# Editing an antibody Fv against S-adenosylmethionine decarboxylase

The target is a bacterial S-adenosylmethionine decarboxylase, an enzyme that supplies a building block for polyamine synthesis. The sequence shown may be only one domain of it. The binder is an antibody Fv, a VH paired with a VL. All structures and outcomes here are computed, not measured: they are what a structure prediction model expects, and real binding may differ.

Target sequence: MKKTKNYGKELIVDLHNCDPSTFSRKIIGRYFKELCKLIDMKRCELYWWDDYGLPPEKRQTKPHLKGTSAVQFIMTSNIVIHTLDILKNVYINIFSCKNFDAHKAMNFTKKWFRGNIVNYKVIERK

Starting design: VH: EVQLVQSGPELKKPGASVKVSCKASGYTDPVYLINWVRQAPGQGLEWMGWIFSNKGETTYADDFKGRFVFSLDTSVSTAYLQISSLKAEDTAVYYCERSNSRGNWGQGTLVTVSS VL: DIQVTQSPSSLSASVGDRVTITCITSTDDFDFLNWYQQKPGKVPKLLISGADYLKPGVPSRFSGSGSGTDFTLTISSLQPEDVATYYCLQWGFDLDTFGQGTKVEIK

This is the structural model for those sequences.
Amino acid sequence: MKKTKNYGKELIVDLHNCDPSTFSRKIIGRYFKELCKLIDMKRCELYWWDDYGLPPEKRQTKPHLKGTSAVQFIMTSNIVIHTLDILKNVYINIFSCKNFDAHKAMNFTKKWFRGNIVNYKVIERK
Amino acid sequence: EVQLVQSGPELKKPGASVKVSCKASGYTDPVYLINWVRQAPGQGLEWMGWIFSNKGETTYADDFKGRFVFSLDTSVSTAYLQISSLKAEDTAVYYCERSNSRGNWGQGTLVTVSS
Amino acid sequence: DIQVTQSPSSLSASVGDRVTITCITSTDDFDFLNWYQQKPGKVPKLLISGADYLKPGVPSRFSGSGSGTDFTLTISSLQPEDVATYYCLQWGFDLDTFGQGTKVEIK
Repeated sequence: MKKTKNYGKELIVDLHNCDPSTFSRKIIGRYFKELCKLIDMKRCELYWWDDYGLPPEKRQTKPHLKGTSAVQFIMTSNIVIHTLDILKNVYINIFSCKNFDAHKAMNFTKKWFRGNIVNYKVIERK
Repeated sequence: EVQLVQSGPELKKPGASVKVSCKASGYTDPVYLINWVRQAPGQGLEWMGWIFSNKGETTYADDFKGRFVFSLDTSVSTAYLQISSLKAEDTAVYYCERSNSRGNWGQGTLVTVSS
Repeated sequence: DIQVTQSPSSLSASVGDRVTITCITSTDDFDFLNWYQQKPGKVPKLLISGADYLKPGVPSRFSGSGSGTDFTLTISSLQPEDVATYYCLQWGFDLDTFGQGTKVEIK
């Protein structure tokens, strides 16, 4: 019998046809706050990569590029999100060495962004 | 796109039970969410709660804890609302709604409870 | 428990008038306020999400504004087909809460 303990796990969720009113920094920031309360994770630093504060001529216009990326560090690893304004897609990775209810996290994410889950995976991390 | 088709009107006596169905067609998502909304005659909309397709996770508003039960049969893409021990005040139209950016609603099911 | 107070409960206005409906919420934790239109005998229709995002296909005379606890739906020029009851919905993490509704009629 093998007694291997996994380091942790990662939930990957791909959402299509989301509600773009949920793609602001404010709403994504609240998503991280409430998700972490739900799965009992302590938030650390939050970093953004997007067009916020850029003049219009420097902003992305291509469907695959126009959106918001963010990393919410947590005490037990990180949560990464990427939203796309034109495509109305959301991509999220929830990685933690502390166990969490992946199905509950996935359902919460779907309700928050009001999208359709088209793909998801729970990956064990060795 | 996605259509939500509800069962027909019901006439019941106090103390009986009723089961309203909400069938989703054109739905291919591996996980989906169905909301239930009540509207008593001449009254406003009242959000009752939701059910997810995966593991049947549910939430009920306080006024709907107890006699109101959500369930789902994923094999036929049908959500159910069961109301037990019916009271006259349960007379209402009951809507199912797909929680998505498009706001797809079923046509509503009138449940009438009278002696 | 989230409380949502919608006003007025009803109004009557002429075609072309500017109409304003307000919702006040008991908490400022959320900017997630949706506006729905329900025409007589019809199912509700989502007009505006996230306080100010106009859904595709909704006429541009509809607009939403507000933040914190105070939210407004505006119809810049009321049309006969806008006769309906309008509802705000504040949605949260577990539960959503509808306002009481505003019945809009033409004089």

Residues are counted sequentially along each chain, so the numbers do not follow an antibody numbering scheme.

## The site

The antibody sits on a strongly basic face of the target. Its centre is the helix running from target H103 through K104, N107, F108, K110 and K111 to W112, followed by R114 in a loop. On one side lie target N116, I117 and Y120; on the other, N17 to S21 and the helix carrying K26, I27 and R30.

In the starting model, VH covers the central helix and the N116 to Y120 side. VH N54 hydrogen-bonds to target H103 and N107, VH F52 packs against N107 and K110, and VH S101 reaches N17, D19 and R114. VL covers the other side: VL F32 rests on target I27 and W112, VL Y53 on P20 and S21, and VL D96 forms a salt bridge with K111.

Each step below tests replacements on the best design so far. Try to guess each answer before reading it.

## VH N54V / VL F32W / VL D96G

Q: Is this binder improved by VH N54V / VL F32W / VL D96G?

A: It appears not; predicted binding worsens by a large margin, and the starting design stays the best design so far. VH N54 (CDR-H2) hydrogen-bonds to target H103 and N107, VL F32 (CDR-L1) packs on I27 and W112, and VL D96 (CDR-L3) pairs its negative charge with K111. The model does not place the three new side chains reliably, so their contacts are unknown. Valine and glycine cannot replace the polar and charged side chains they displace, which may contribute, but this step cannot say which replacement does the damage.

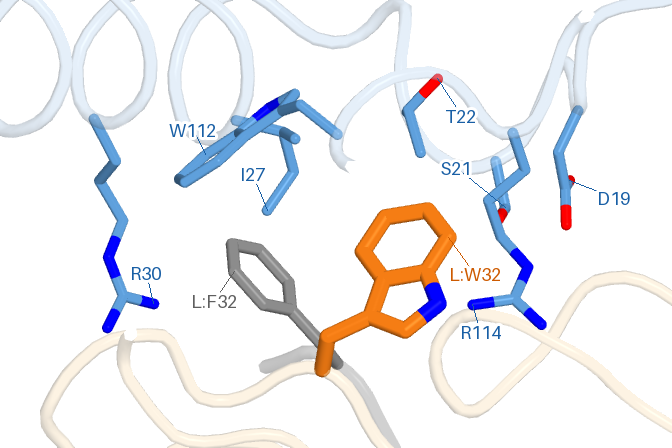
VL F32W laid onto the earlier design's pose, with the old side chain in gray, the new one in orange and target residues including I27, W112 and R114 in blue. The close-ups each come from a single predicted structure, whose polar contacts are dashed; the discussion ignores those that don't recur across predictions.

## VH S99Q

Q: Does the binder bind the target better with VH S99Q?

A: Yes, better, according to the prediction, and the replacement is carried forward. VH S99, in CDR-H3, comes only marginally near target K110 and R114. In its place, Q99 hydrogen-bonds to K110, also through its own backbone, while its side chain bonds to the backbone of K111 and it packs on R114. Nearby, VH L33 gains packing on K110. A likely reason is reach: glutamine is longer than serine and still polar.

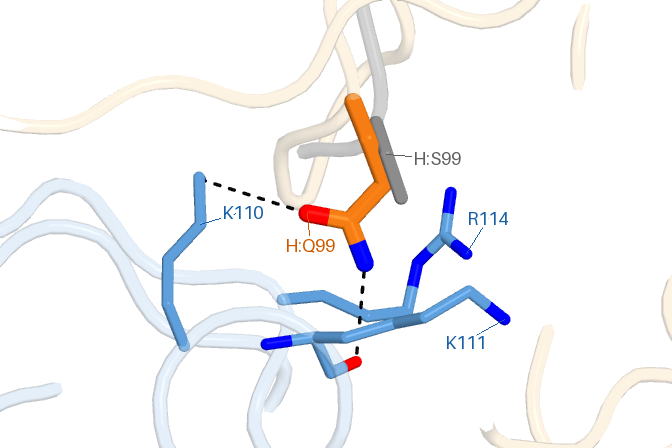
VH S99Q beside target K110, K111 and R114.

## VH N54Q

Q: Is VH N54Q harmful or helpful to the complex with the target?

A: Harmful, and by a large margin in the prediction; N54 stays in the best design so far. The asparagine's hydrogen bonds to target H103 and N107 disappear, and Q54 packs on M106 instead. VL D31 gains packing on K26 and a salt bridge with R30, yet this does not rescue the design. Glutamine has the same polar group on a longer side chain, so the extra length probably costs the original bonds.

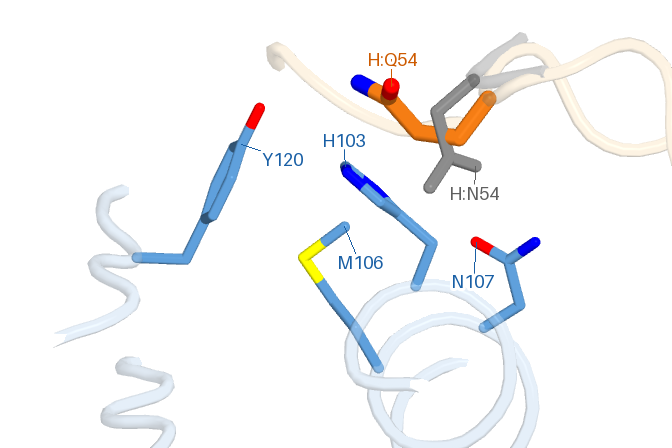
VH N54Q with target H103, M106, N107 and Y120.

## VL Y53V

Q: Is this binder improved by VL Y53V?

A: It appears not; predicted binding worsens, and Y53 is kept. This CDR-L2 tyrosine packs on target P20 and S21, whereas V53 keeps only S21. Elsewhere VL W91 gains packing on T22, but VH L33 loses its contact with K110. The simplest inference is that valine, smaller and without an aromatic ring, covers too little of this edge.

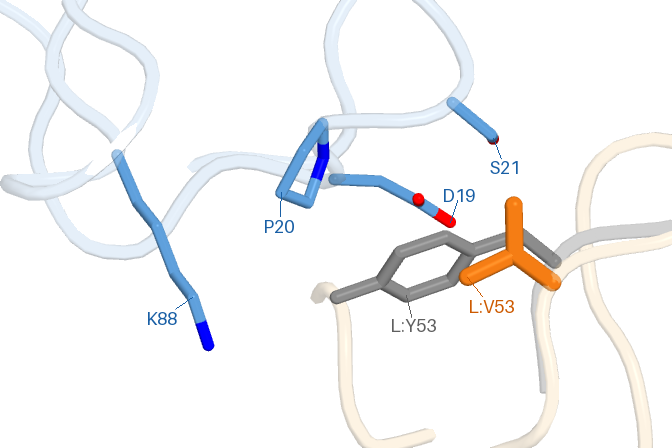
VL Y53V with target D19, P20, S21 and K88.

## VH F52W

Q: Does the binder bind the target better with VH F52W?

A: No, it is predicted to be far worse, and F52 remains. The phenylalanine, in CDR-H2, packs on target N107 and K110 on the central helix. The model gives no dependable placement for W52, so its contacts cannot be read. Tryptophan is also aromatic but bulkier, which suggests there is little spare room here.

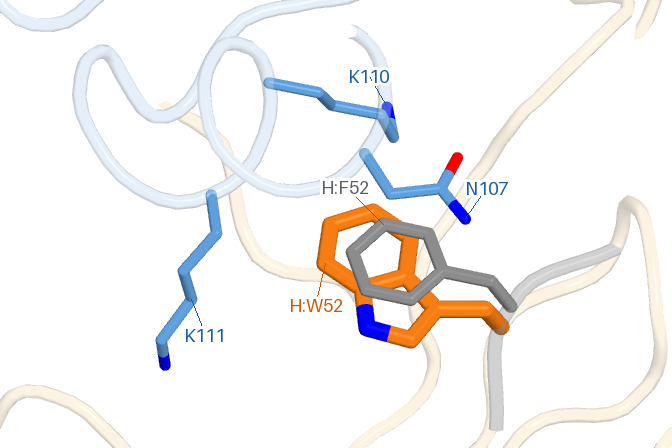
VH F52W with target N107, K110 and K111.

## VH D29E / VL F30Y / VL Y53F

Q: Is VH D29E / VL F30Y / VL Y53F harmful or helpful to the complex with the target?

A: Harmful, with a large predicted loss, so none of the three is carried forward. Locally the contacts look richer. VH E29 (CDR-H1) keeps its packing on target N116 and adds a salt bridge with K110. VL Y30 (CDR-L1) hydrogen-bonds to R30 and E34 and packs on both, as well as on W112. VL F53 still packs on P20 and S21. However, VH Q99 loses both of its hydrogen bonds to K110, and VH L33 loses its packing there. Those losses may outweigh the gains, though the responsible replacement cannot be identified.

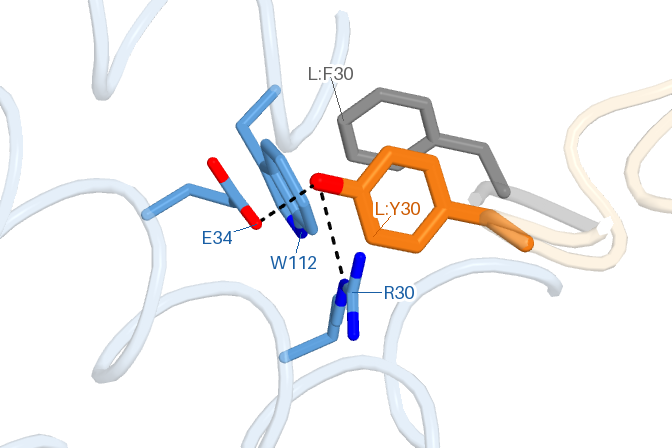
VL F30Y with target R30, E34 and W112.

## VH P30A / VL S49F / VL F93M

Q: Is this binder improved by VH P30A / VL S49F / VL F93M?

A: It appears not; predicted binding drops sharply, and the best design so far is unchanged. VH P30 (CDR-H1) packs on target I117 and Y120, VL S49 (framework) hydrogen-bonds to D19 and S21, and VL F93 (CDR-L3) packs on F108. None of the new side chains is positioned with any certainty. Phenylalanine at VL 49 is much larger than serine and its side chain cannot hydrogen-bond, a plausible contributor, but the three effects are not separated.

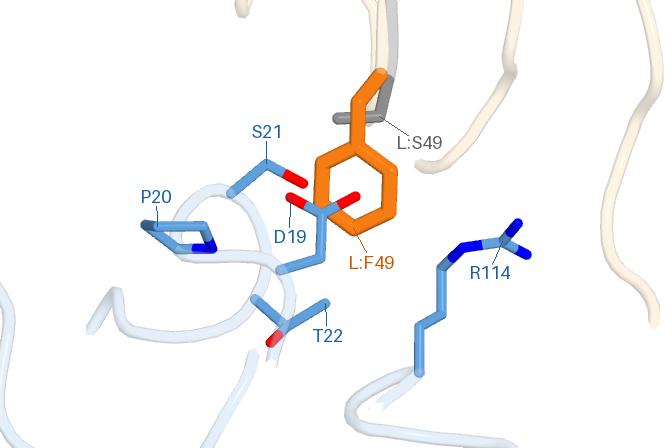
VL S49F laid onto the earlier design's pose, with target D19, P20, S21, T22 and R114.

## VL F32R

Q: Does the binder bind the target better with VL F32R?

A: No, the prediction is far worse, and F32 stays. The phenylalanine packs on target I27 and W112; R32 keeps W112 but gives up I27. Two backbone hydrogen bonds also vanish, one from VH N100 to R114 and one from VL D29 to R30. Arginine brings a positive charge to a site already rich in lysine and arginine, which probably works against it.

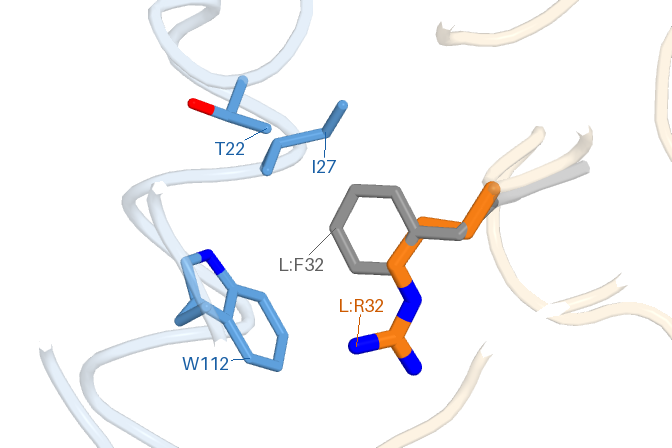
VL F32R with target T22, I27 and W112.

## VH F52Y

Q: Is VH F52Y harmful or helpful to the complex with the target?

A: Harmful, again by a large predicted margin, so F52 is retained. Its packing on target N107 and K110 is the contact at stake, and the model leaves the position of Y52 unsettled. Tyrosine is phenylalanine with one added hydroxyl. Taken with the loss from tryptophan, this fits a snug position that does not welcome a larger side chain.

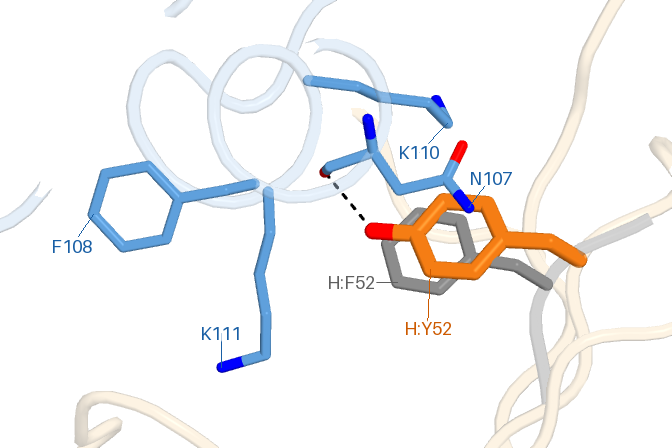
VH F52Y with target N107, F108, K110 and K111.

## VH S101K

Q: Is this binder improved by VH S101K?

A: It appears not; predicted binding is far worse, and S101 is kept. This small CDR-H3 serine does several jobs: its side chain hydrogen-bonds to the backbone of target N17, it packs on D19, and its backbone pairs with that of R114. No trustworthy placement emerges for K101. Lysine is long and positively charged, a poor match for a place occupied by serine beside R114, and that may explain the loss.

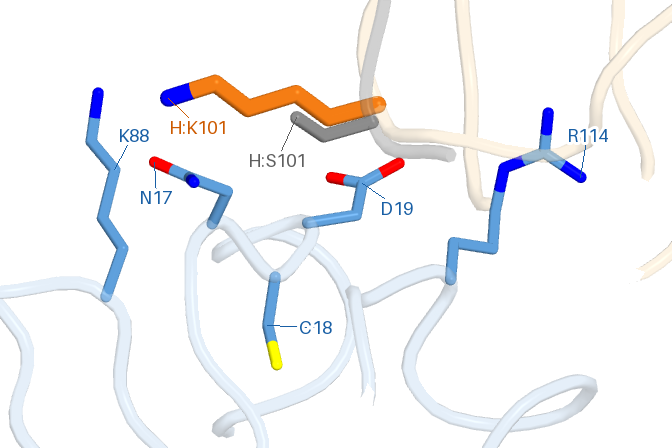
VH S101K with target N17, C18, D19, K88 and R114.

## VL F93H

Q: Does the binder bind the target better with VL F93H?

A: No, far worse by prediction, and F93 remains. The phenylalanine packs on target F108, one aromatic residue against another, while the contacts of H93 cannot be modelled with assurance. Histidine is aromatic too, but more polar, so it is probably less at home against F108.

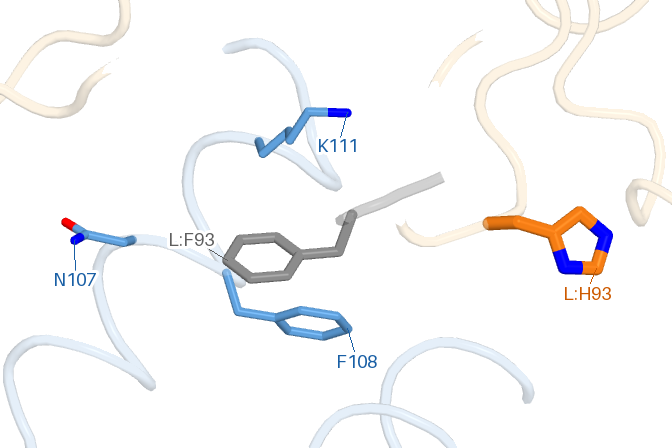
VL F93H laid onto the earlier design's pose, with target N107, F108 and K111.

## VL K55H

Q: Is VL K55H harmful or helpful to the complex with the target?

A: Helpful, the model predicts, and H55 joins S99Q in the best design so far. This is surprising from the contacts alone: VL K55, in CDR-L2, forms a salt bridge with target D19, and H55 has only a marginal contact with that residue. The listed contacts do not explain the gain.

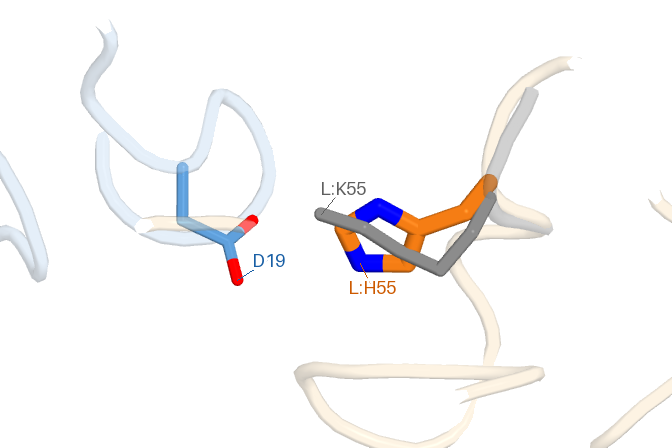
VL K55H with target D19.

## VL F32H

Q: Is this binder improved by VL F32H?

A: It appears not; the predicted binding is about the same, and F32 stays for now. H32 keeps packing on target I27 but loses W112. Histidine preserves an aromatic ring, though a smaller and more polar one, which may be why the change is tolerated.

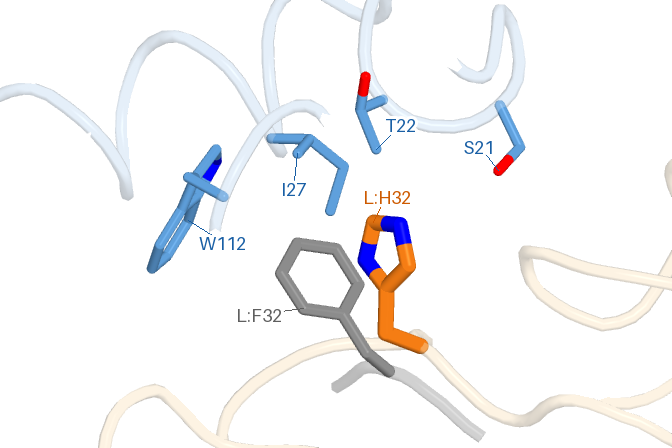
VL F32H with target S21, T22, I27 and W112.

## VL F32H/W91F/G92R

Q: Does the binder bind the target better with VL F32H/W91F/G92R?

A: Yes, better in the prediction, and all three replacements are carried forward. H32 now packs on target W112 rather than I27. In CDR-L3, W91 packs on W112 and R114, while F91 packs on K111 and R114. R92 keeps the backbone hydrogen bond to K111 that G92 makes. Two more backbone bonds appear, from VH S101 to R114 and from VL F93 to K111. Since F32H alone is roughly neutral, the gain seems to need W91F, G92R or the combination, and these are not tested apart.

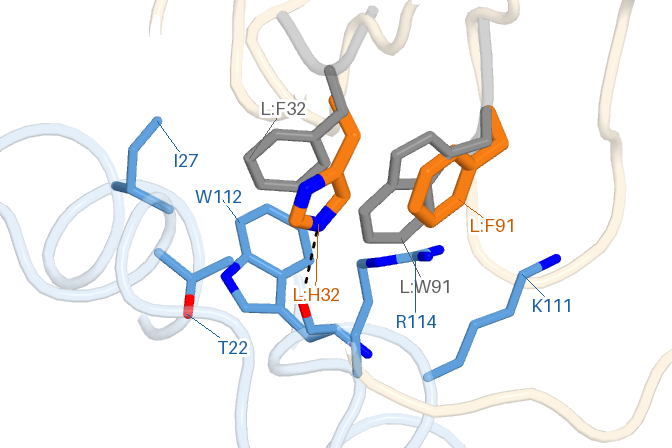
VL W91F and F32H with target T22, I27, K111, W112 and R114.

## VH E57K

Q: Is VH E57K harmful or helpful to the complex with the target?

A: Harmful, with a large predicted loss, so E57 is kept. The CDR-H2 glutamate hydrogen-bonds to target N107; K57 has almost no contact with it. Further away, VH N100 loses its backbone bond to R114, VL F30 its packing on K26, and VL F93 its packing on N107. The replacement swaps a negative charge for a positive one on a basic surface, which probably adds repulsion.

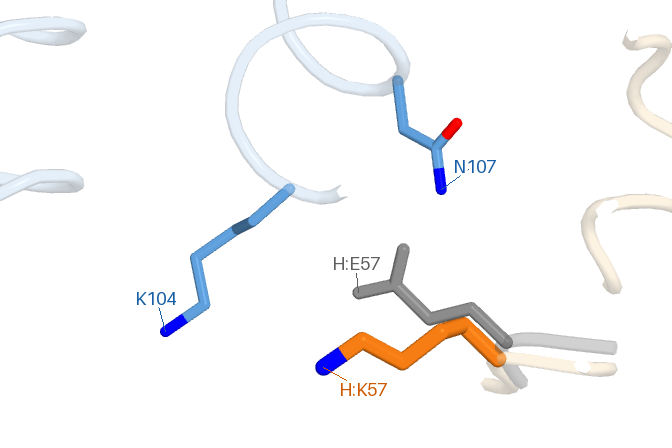
VH E57K with target K104 and N107.

## VL D96G

Q: Is this binder improved by VL D96G?

A: It appears not; predicted binding is far worse, and D96 stays. Here the replacement is tested alone. The aspartate's salt bridge with target K111 cannot be made by glycine, which has no charged side chain, and the model offers no firm contacts for G96. Losing that charge pairing is the likely cause.

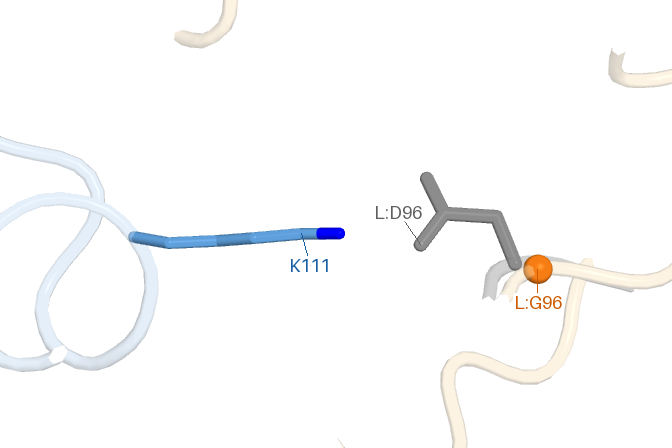
VL D96G laid onto the earlier design's pose, with target K111.

## VH R102S

Q: Does the binder bind the target better with VH R102S?

A: No, about the same by prediction, so R102 is left in place. This CDR-H3 arginine lies at the fringe of the interface, with only a marginal contact to target R114, and S102 has no steady contact at all. VH P30 gains packing on Y120, and VL F30 exchanges K26 for E34. With so little contact to lose, a neutral result is unsurprising.

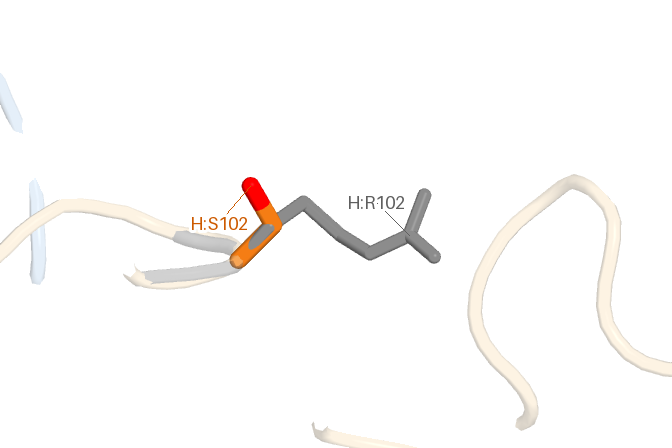
VH R102S, where no target residue is close enough to be drawn.

## The final design

The overall best is the design carrying VH S99Q and VL F32H/K55H/W91F/G92R. It is predicted to bind far better than the starting design.

Final design: VH: EVQLVQSGPELKKPGASVKVSCKASGYTDPVYLINWVRQAPGQGLEWMGWIFSNKGETTYADDFKGRFVFSLDTSVSTAYLQISSLKAEDTAVYYCERQNSRGNWGQGTLVTVSS VL: DIQVTQSPSSLSASVGDRVTITCITSTDDFDHLNWYQQKPGKVPKLLISGADYLHPGVPSRFSGSGSGTDFTLTISSLQPEDVATYYCLQFRFDLDTFGQGTKVEIK

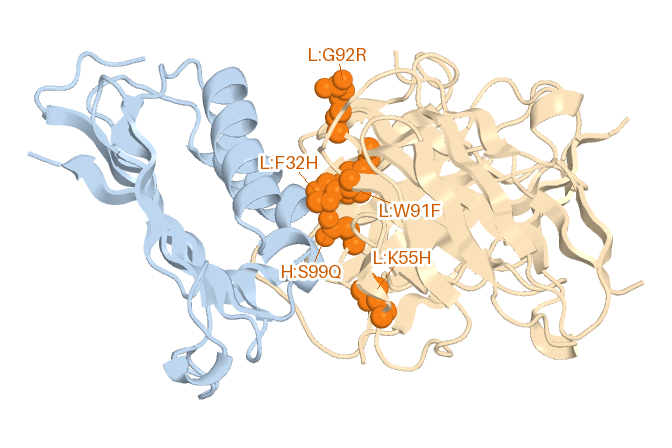
The whole final complex, with the target in pale blue, the binder in pale orange and the side chains that differ from the start as orange spheres.

## What this target wants from a binder

The predictions favor a binder that holds the central helix with well-fitted polar, acidic and aromatic side chains. On VH, N54 should stay: the slightly longer glutamine loses its bonds to target H103 and N107. F52 should stay phenylalanine, as both tyrosine and tryptophan are costly. Position 99 rewards a long polar side chain such as glutamine, which can engage K110 and K111, while position 101 favors serine over lysine.

Acidic side chains suit the basic surface at two tested places: VH E57 beside target N107, and VL D96 paired with K111. New positive charge is the recurring hazard, with large predicted losses at VH 57, VH 101 and VL 32. It is not a blanket ban, since VL R92 belongs to a favorable combination.

On VL, F93 is best kept against target F108. Histidine fails there alone, and methionine fails only within a group. Y53 is preferred to valine; whether phenylalanine would serve is unclear, because it is tested only alongside other replacements. Position 32 accepts histidine but not arginine, and tryptophan there is never isolated. Histidine is favored over lysine at position 55, for reasons the contacts do not show. F91 and R92 are favored together with H32, without separate credit.

VH 102 looks free to vary, at least to serine. VH D29 and P30 and VL F30 and S49 are changed only in losing groups, so their individual roles remain open.